Mutating an antibody Fv against anti-sigma F factor

The starting design is an antibody Fv whose heavy chain (HC) and light chain (LC) sit across helices and a neighboring loop of anti-sigma F factor from Bacillota. All structures and changes in binding here come from computation, not measurement.

Target sequence: MDNFMELKVNAVAENEAFVRNTVAAFCAEADPSAEMIGDIKTAVSEAISNCIVHAYKNKGGVAVIKATLSGGAVHIEITDNGGGIADIEKAREAYFTTDAAGERAGIGFTIMEAFMDELRVENNAAGGLSVFMDKKLA

Starting design: VH: DVHLQESGPGLVKPSQSLSLTCYVTGYSITGGYDLTWIRQFPGNKLEWMGYIDSVGFAEYNPSLKNRISITRDTSKNQFFLKLNSVTAEDTASYYCAASKSTLMGVFDYWGQGTTLTVSS VL: QIVLTQSPAIMSASPGEKVTLTCSASSTVFEYFLYWYQQKPGSSPKLWIYSTSNLASGVPARFSGSGSGTSYSLTISSLEAEDGASYFCHQYRGNYATFGGGTKLEIK

Co-folded model of the target and the binder:
């Protein structure tokens, strides 16, 4: 295991930029391209936004972000203890995540799949959701 | 509720720097918005210039990155554009805009714009 | 860098006509981050269509958006005089965004 980090935050809108930039800074040691950094930031933003909006309904709650660098790839896990998703496969088919009023209206799994090499989604033992994303870097 | 207002000098000479201020009211710039500069040229074309996020990290249009700087002052609730080594091609209307998400396609709030002319 | 091309730069049409505005990308863009803005003279741009096909709040039902990959369009099913404006497509991918050159729609 070449490197790792763990971040525990309150899942509120004020922390979205903090989380995505922390993960991006962690990935910088692998010298990724600017495009890869942008893709990772976008995917992480969608994952933490799911915690904020869907898990915690904009009321806050614990989100844990783990990242590992090994073998030239980053492995990211984002976990909440909200309420999970009854039908994950149906939720992964959801297409839209944002409305014109700036409120988030869906779950951004399609975006995460588009920008990362691998996405896994599981209900966790604490009753919440765990999202795992992988990407090969430069 | 959220209001943005640009302010700047109106006229700048070639080879100098332009500096613009965006005054933000009704919202704290540390509160989760990404804060963007966009300009519109006389031929109506729009150019995304870059943004600064709620924790102070900035990203820039690659075509401008050697001469652009976006900064903020959280105590004044303002953010700024500096563009160095201007030419007549930098004559444009300059807008500040805000987005609730890192998805840079949804600019929920726009300023009125301020015109900047680069002329001898 | 992704270039968005909107042609023609100026288009004229009469009330009641169906109008289609096009936006071509130099490479594949993600349709979730493909947007359209409307701008009237003297005003800042307004979000009009988001994520390719969703109408922003207050946008009349005569507007629609479609597309995928490198080809996108905005359609007005029956043009009204108030629709005269400039329309810009916009995309975000990676670490920066781009706008199309815009199409100015003039009402005859």

Numbering runs sequentially along each chain, and binder residues carry an HC or LC label. HC Asp34 and HC Asp53 form salt bridges with target Arg20, and HC Glu59 pairs with target Lys41. LC Phe30, LC Tyr32 and LC Phe33 cover a hydrophobic patch around target Ile111 and Phe115, while LC Arg93 pairs with target Glu35 and Asp39. Each candidate is built on the running best and compared with it.

1. Q: What does HC D53H with LC F30I/A56L/R93L do to predicted affinity? A: It lowers it sharply, leaving no reliable pose. HC Asp53 in CDR-H2 and LC Arg93 in CDR-L3 give up the charges behind their salt bridges, and LC Phe30 loses the ring that lies against target Phe115. Any of these could be responsible. The starting design stays.

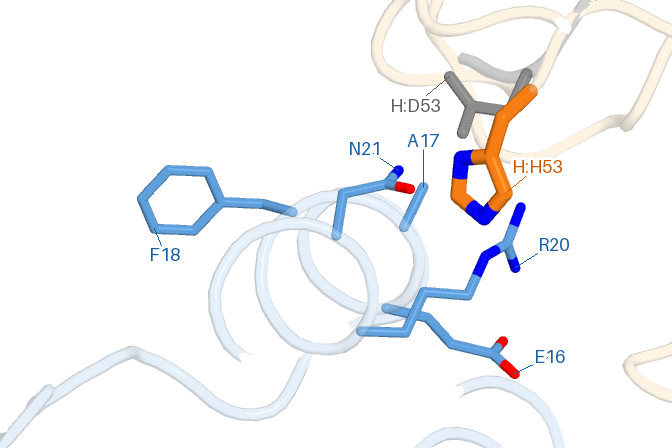
HC D53H overlaid on the earlier pose near target Ala17, Arg20 and Asn21, with the old side chain gray, the new one orange and target residues blue. Here and below, any dashes link polar atoms that lie close in one sampled model; the discussion ignores those that don't recur across predictions.

2. Q: If HC G31N and LC A56F were the only differences, would predicted binding remain the same? A: Yes, roughly. HC Asn31 in CDR-H1 rests against target Glu14, which glycine only grazed. LC Phe56 in CDR-L2 extends a faint touch on target Ala100 into packing along Ala100, Ala101 and Gly102. The added contact brings no clear benefit, and neither mutation is kept.

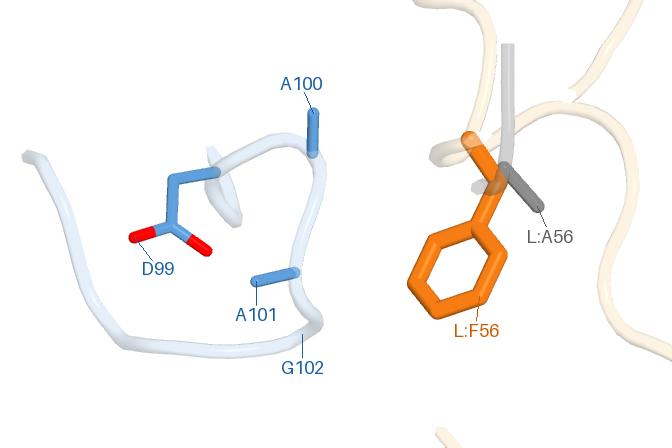
LC A56F beside target Asp99, Ala100, Ala101 and Gly102.

3. Q: How does LC F30N/Y32N/F33L/R93S alter the modelled interaction? A: It is greatly diminished, with no dependable placement. The CDR-L1 rings covering the target's Ile111 patch give way to smaller, mostly polar side chains, and serine cannot replace the salt bridges of LC Arg93. Losing hydrophobic cover and charge pairing together is a plausible cause. The candidate is dropped.

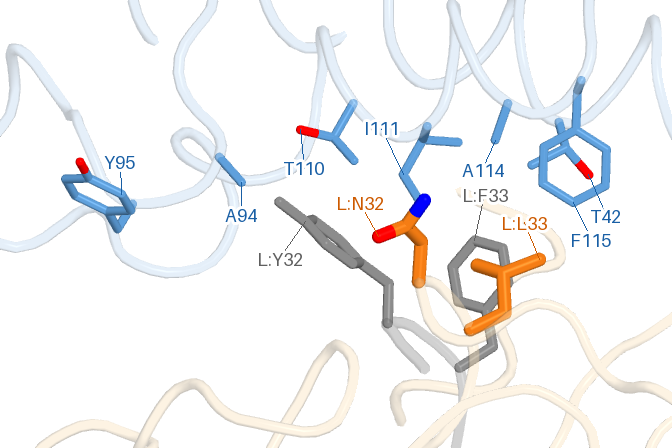
LC Y32N/F33L near target Thr42, Tyr95, Thr110, Ile111 and Phe115.

4. Q: What does LC Y50L do to predicted affinity? A: It raises it. The framework tyrosine packs against target Ala100, whereas leucine merely brushes Gly102. A smaller side chain may let this target loop settle more comfortably, though the contacts alone do not explain the gain. This becomes the running best.

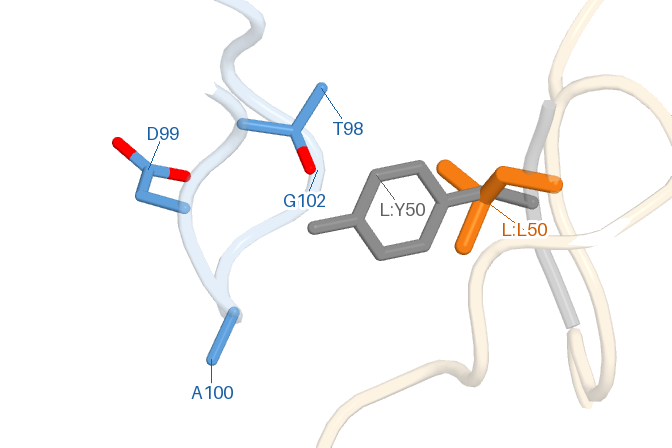
LC Y50L beside target Thr98, Asp99, Ala100 and Gly102.

5. Q: With HC D108E and LC F33W/S57K/R93E, would predicted binding hold steady? A: No, it would fall steeply, and the pose becomes uncertain. LC R93E puts a negative charge where arginine paired with target Glu35 and Asp39, so repulsion is the obvious suspect. LC F33W also adds bulk at the hydrophobic patch, while the other sites had little or no contact. Nothing is kept.

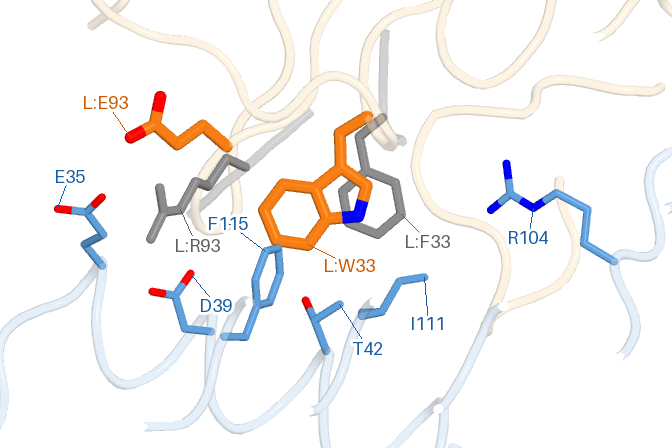
LC F33W/R93E overlaid on the earlier pose near target Glu35, Asp39, Thr42, Ile111 and Phe115.

6. Q: How does HC D53L with LC F33Y alter the modelled interaction? A: It is much diminished, and no trustworthy pose emerges. Leucine cannot reproduce the salt bridge from HC Asp53 to target Arg20 or its hydrogen bond to Asn21. LC Tyr33 brings a hydroxyl to a largely nonpolar site. Either could hurt, and both are discarded.

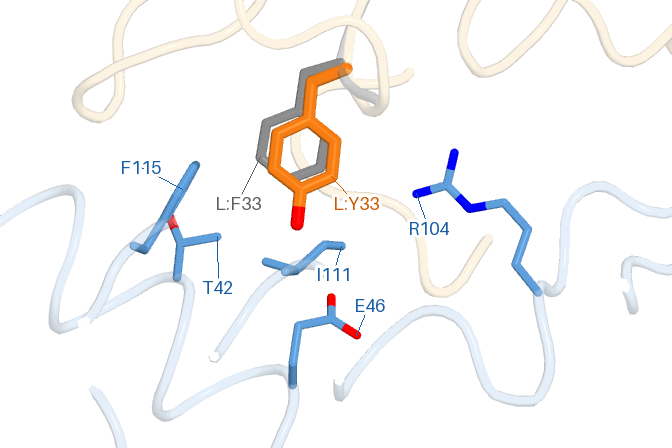
LC F33Y overlaid on the earlier pose near target Thr42, Ile111 and Phe115.

7. Q: What does LC F33W/S53R do to predicted affinity? A: It lowers it. LC Trp33 reaches target Thr42, Ile111 and Phe115 just as phenylalanine did, but LC Tyr32 loses target Ile107. LC Arg53 in CDR-L2 goes from serine's lack of contact to a glancing touch on target Tyr95. The larger ring may disturb its neighbors, although its effect is not isolated. The running best stands.

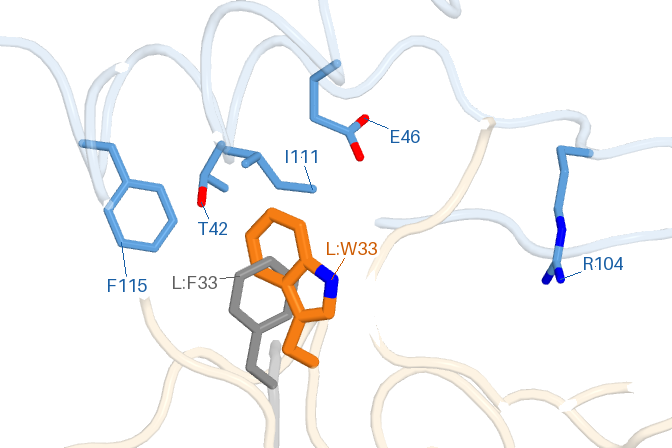
LC F33W among target Thr42, Glu46, Arg104, Ile111 and Phe115.

8. Q: If only HC S101T and LC F33N changed, would predicted binding remain the same? A: No, it would decrease. LC Asn33 hardly reaches target Ile111 and Phe115, where phenylalanine packed well. In CDR-H3, HC Thr101 loses serine's faint contacts with target Glu16 and Ser45. Uncovering the hydrophobic patch seems the likelier cost, and neither mutation is retained.

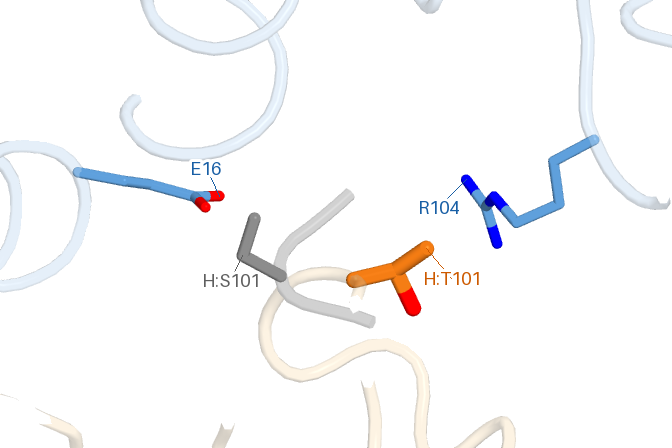
HC S101T near target Glu16 and Arg104.

9. Q: How does HC G31I/G32L/D108F with LC R93H alter the modelled interaction? A: It is severely diminished, with no convincing pose. Bulky residues replace CDR-H1 glycines that skim target Ala13, possibly crowding the helix or straining the binder's loop. Histidine, shorter and mostly neutral, is also a poor stand-in for LC Arg93 beside target Glu35 and Asp39. The candidate is set aside.

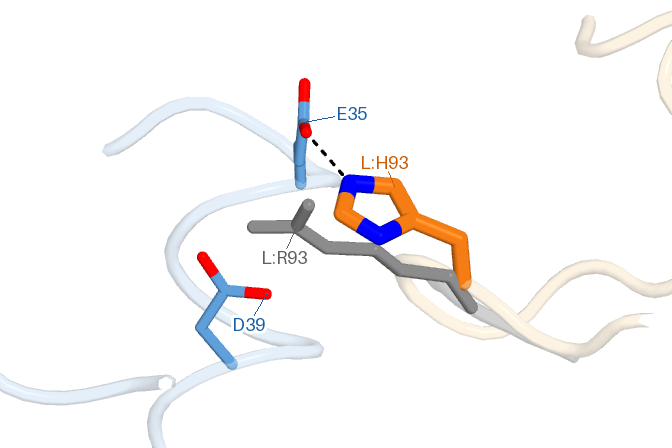
LC R93H near target Glu35 and Asp39.

10. Q: What does HC D53W/D108I with LC S51E/N54E do to predicted affinity? A: It lowers it drastically, and the binder cannot be placed with confidence. HC Trp53 puts a large neutral ring where aspartate paired with target Arg20. The CDR-L2 glutamates add charge at sites that only grazed target Ile107 and Thr98. The lost aspartate is again a suspect, but shares the blame with the other mutations. None is kept.

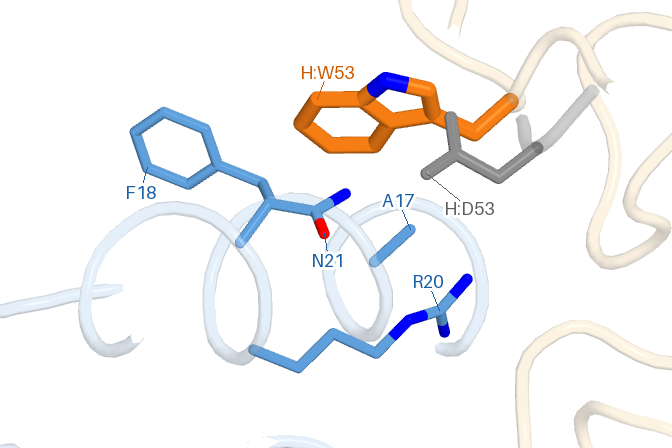
HC D53W near target Ala17, Phe18, Arg20 and Asn21.

11. Q: With HC F57Y/E59T and LC F30P/S53D, would predicted binding hold steady? A: No, it would drop heavily, leaving the pose in doubt. HC E59T removes the charge paired with target Lys41. LC F30P takes away the ring on target Ala114 and Phe115 and may distort CDR-L1. Both look more disruptive than adding a hydroxyl at HC position 57. The running best is unchanged.

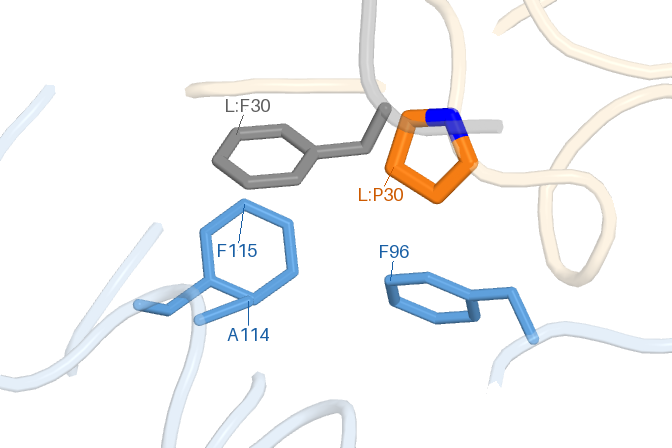
LC F30P near target Phe96, Ala114 and Phe115.

12. Q: How does HC S101N/T102N with LC S51Q/S57N alter the modelled interaction? A: It leaves it essentially unaltered. HC Asn101 now packs against target Arg104, but HC Asn102 trades threonine's packing on target Ser49 for scattered light touches. LC Gln51 gains a backbone hydrogen bond with target Tyr95, and LC Asn57 sits more firmly on target Ala100. Gains and losses may cancel, and the mutations are not carried forward.

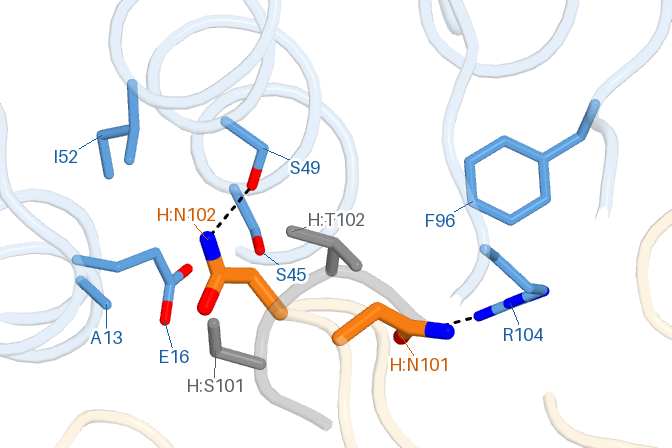
HC S101N/T102N near target Ala13, Glu16, Ser45, Ser49 and Arg104.

13. Q: What does HC L35W/F57Y/M104R/D108K do to predicted affinity? A: It raises it. HC Asp108 had no steady contact, but lysine forms a salt bridge with target Glu103 and a hydrogen bond to the Ala101 backbone. HC Arg104 leaves methionine's contact with target Thr42 and lies against Arg20, despite their like charges. HC Tyr57 keeps the packing on target Asn21, HC Trp35 makes no steady contact, and the unchanged HC Thr102 picks up target Ile52 and Val53. The lysine is an appealing explanation, but no mutation is tested alone. All four enter the running best.

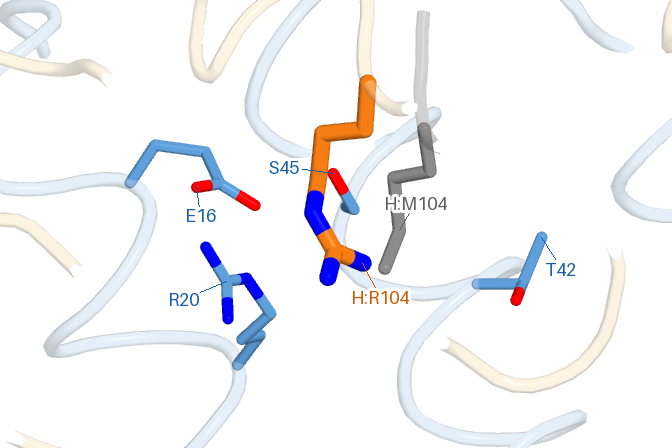
HC M104R near target Glu16, Arg20, Thr42 and Ser45.

14. Q: If only HC S101V/T102L changed, would predicted binding remain the same? A: No, it would decrease greatly. HC Val101 packs on target Glu16 as serine did. HC Leu102 keeps target Ser49 and Ile52, but loses Val53 and a backbone hydrogen bond with target Arg104. These nonpolar side chains may reshape CDR-H3 unfavorably, though the lost contacts seem modest for such a fall. The pair is rejected.

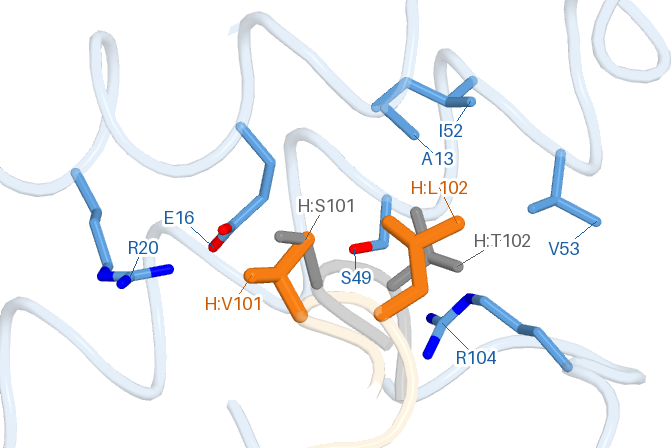
HC S101V/T102L near target Glu16, Ser49, Ile52, Val53 and Arg104.

15. Q: How does HC S101Y with LC Y92F alter the modelled interaction? A: It is enhanced. Where serine packed only on target Glu16, HC Tyr101 spans Ala13, Glu16, Ser49 and Ile52, while HC Thr102 gives up Ser49, Ile52 and Val53. LC position 92 in CDR-L3 has no steady contact before or after. The long ring bridging these helical surfaces probably supplies the gain, though an indirect LC effect is possible. Both mutations are kept.

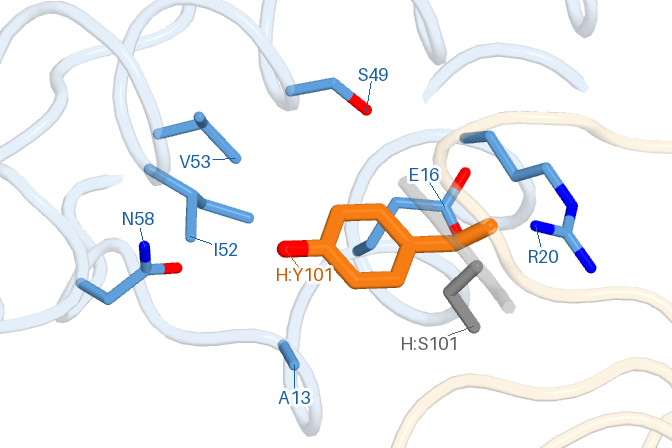
HC S101Y among target Ala13, Glu16, Ser49 and Ile52.

The overall best carries HC L35W/F57Y/S101Y/M104R/D108K and LC Y50L/Y92F. It has a confidently modelled interface and is predicted to bind far better than the starting design.

Final design: VH: DVHLQESGPGLVKPSQSLSLTCYVTGYSITGGYDWTWIRQFPGNKLEWMGYIDSVGYAEYNPSLKNRISITRDTSKNQFFLKLNSVTAEDTASYYCAASKYTLRGVFKYWGQGTTLTVSS VL: QIVLTQSPAIMSASPGEKVTLTCSASSTVFEYFLYWYQQKPGSSPKLWILSTSNLASGVPARFSGSGSGTSYSLTISSLEAEDGASYFCHQFRGNYATFGGGTKLEIK

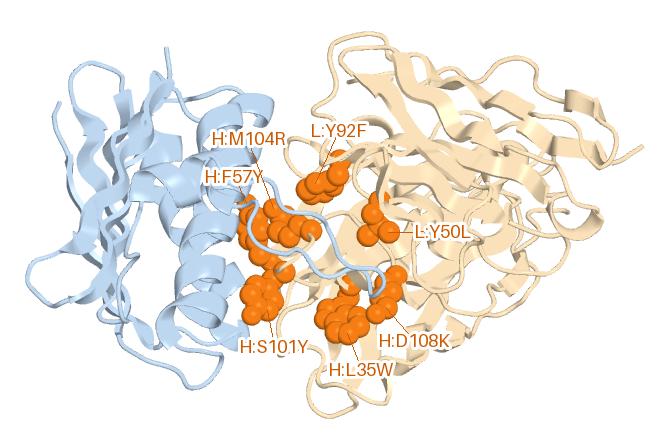
The final complex, with the target pale blue, the binder pale orange and side chains that differ from the start shown as orange spheres.

So what does this target want? The predictions favor matched charges: HC Asp34 and HC Asp53 at target Arg20, HC Glu59 at target Lys41, and LC Arg93 at target Glu35 and Asp39. Every candidate that replaces HC Asp53, HC Glu59 or LC Arg93 loses a reliable pose, although always alongside other mutations. The patch around target Ile111 and Phe115 appears to suit the CDR-L1 aromatics, especially LC Phe33, where larger, smaller and more polar replacements all occur in poorer candidates.

The predicted gains come with tyrosine at HC position 101, reaching from target Ala13 to Ile52, and with changes facing the target loop from Thr98 to Glu103. In the final model, LC Leu50 packs on that loop, HC Lys108 hydrogen bonds to its backbone, and HC Lys100 and HC Thr102 engage its Glu103. Only LC Y50L shows its benefit in isolation. The predictions argue against removing the paired charges, uncovering the hydrophobic patch, or combining valine and leucine at HC positions 101 and 102.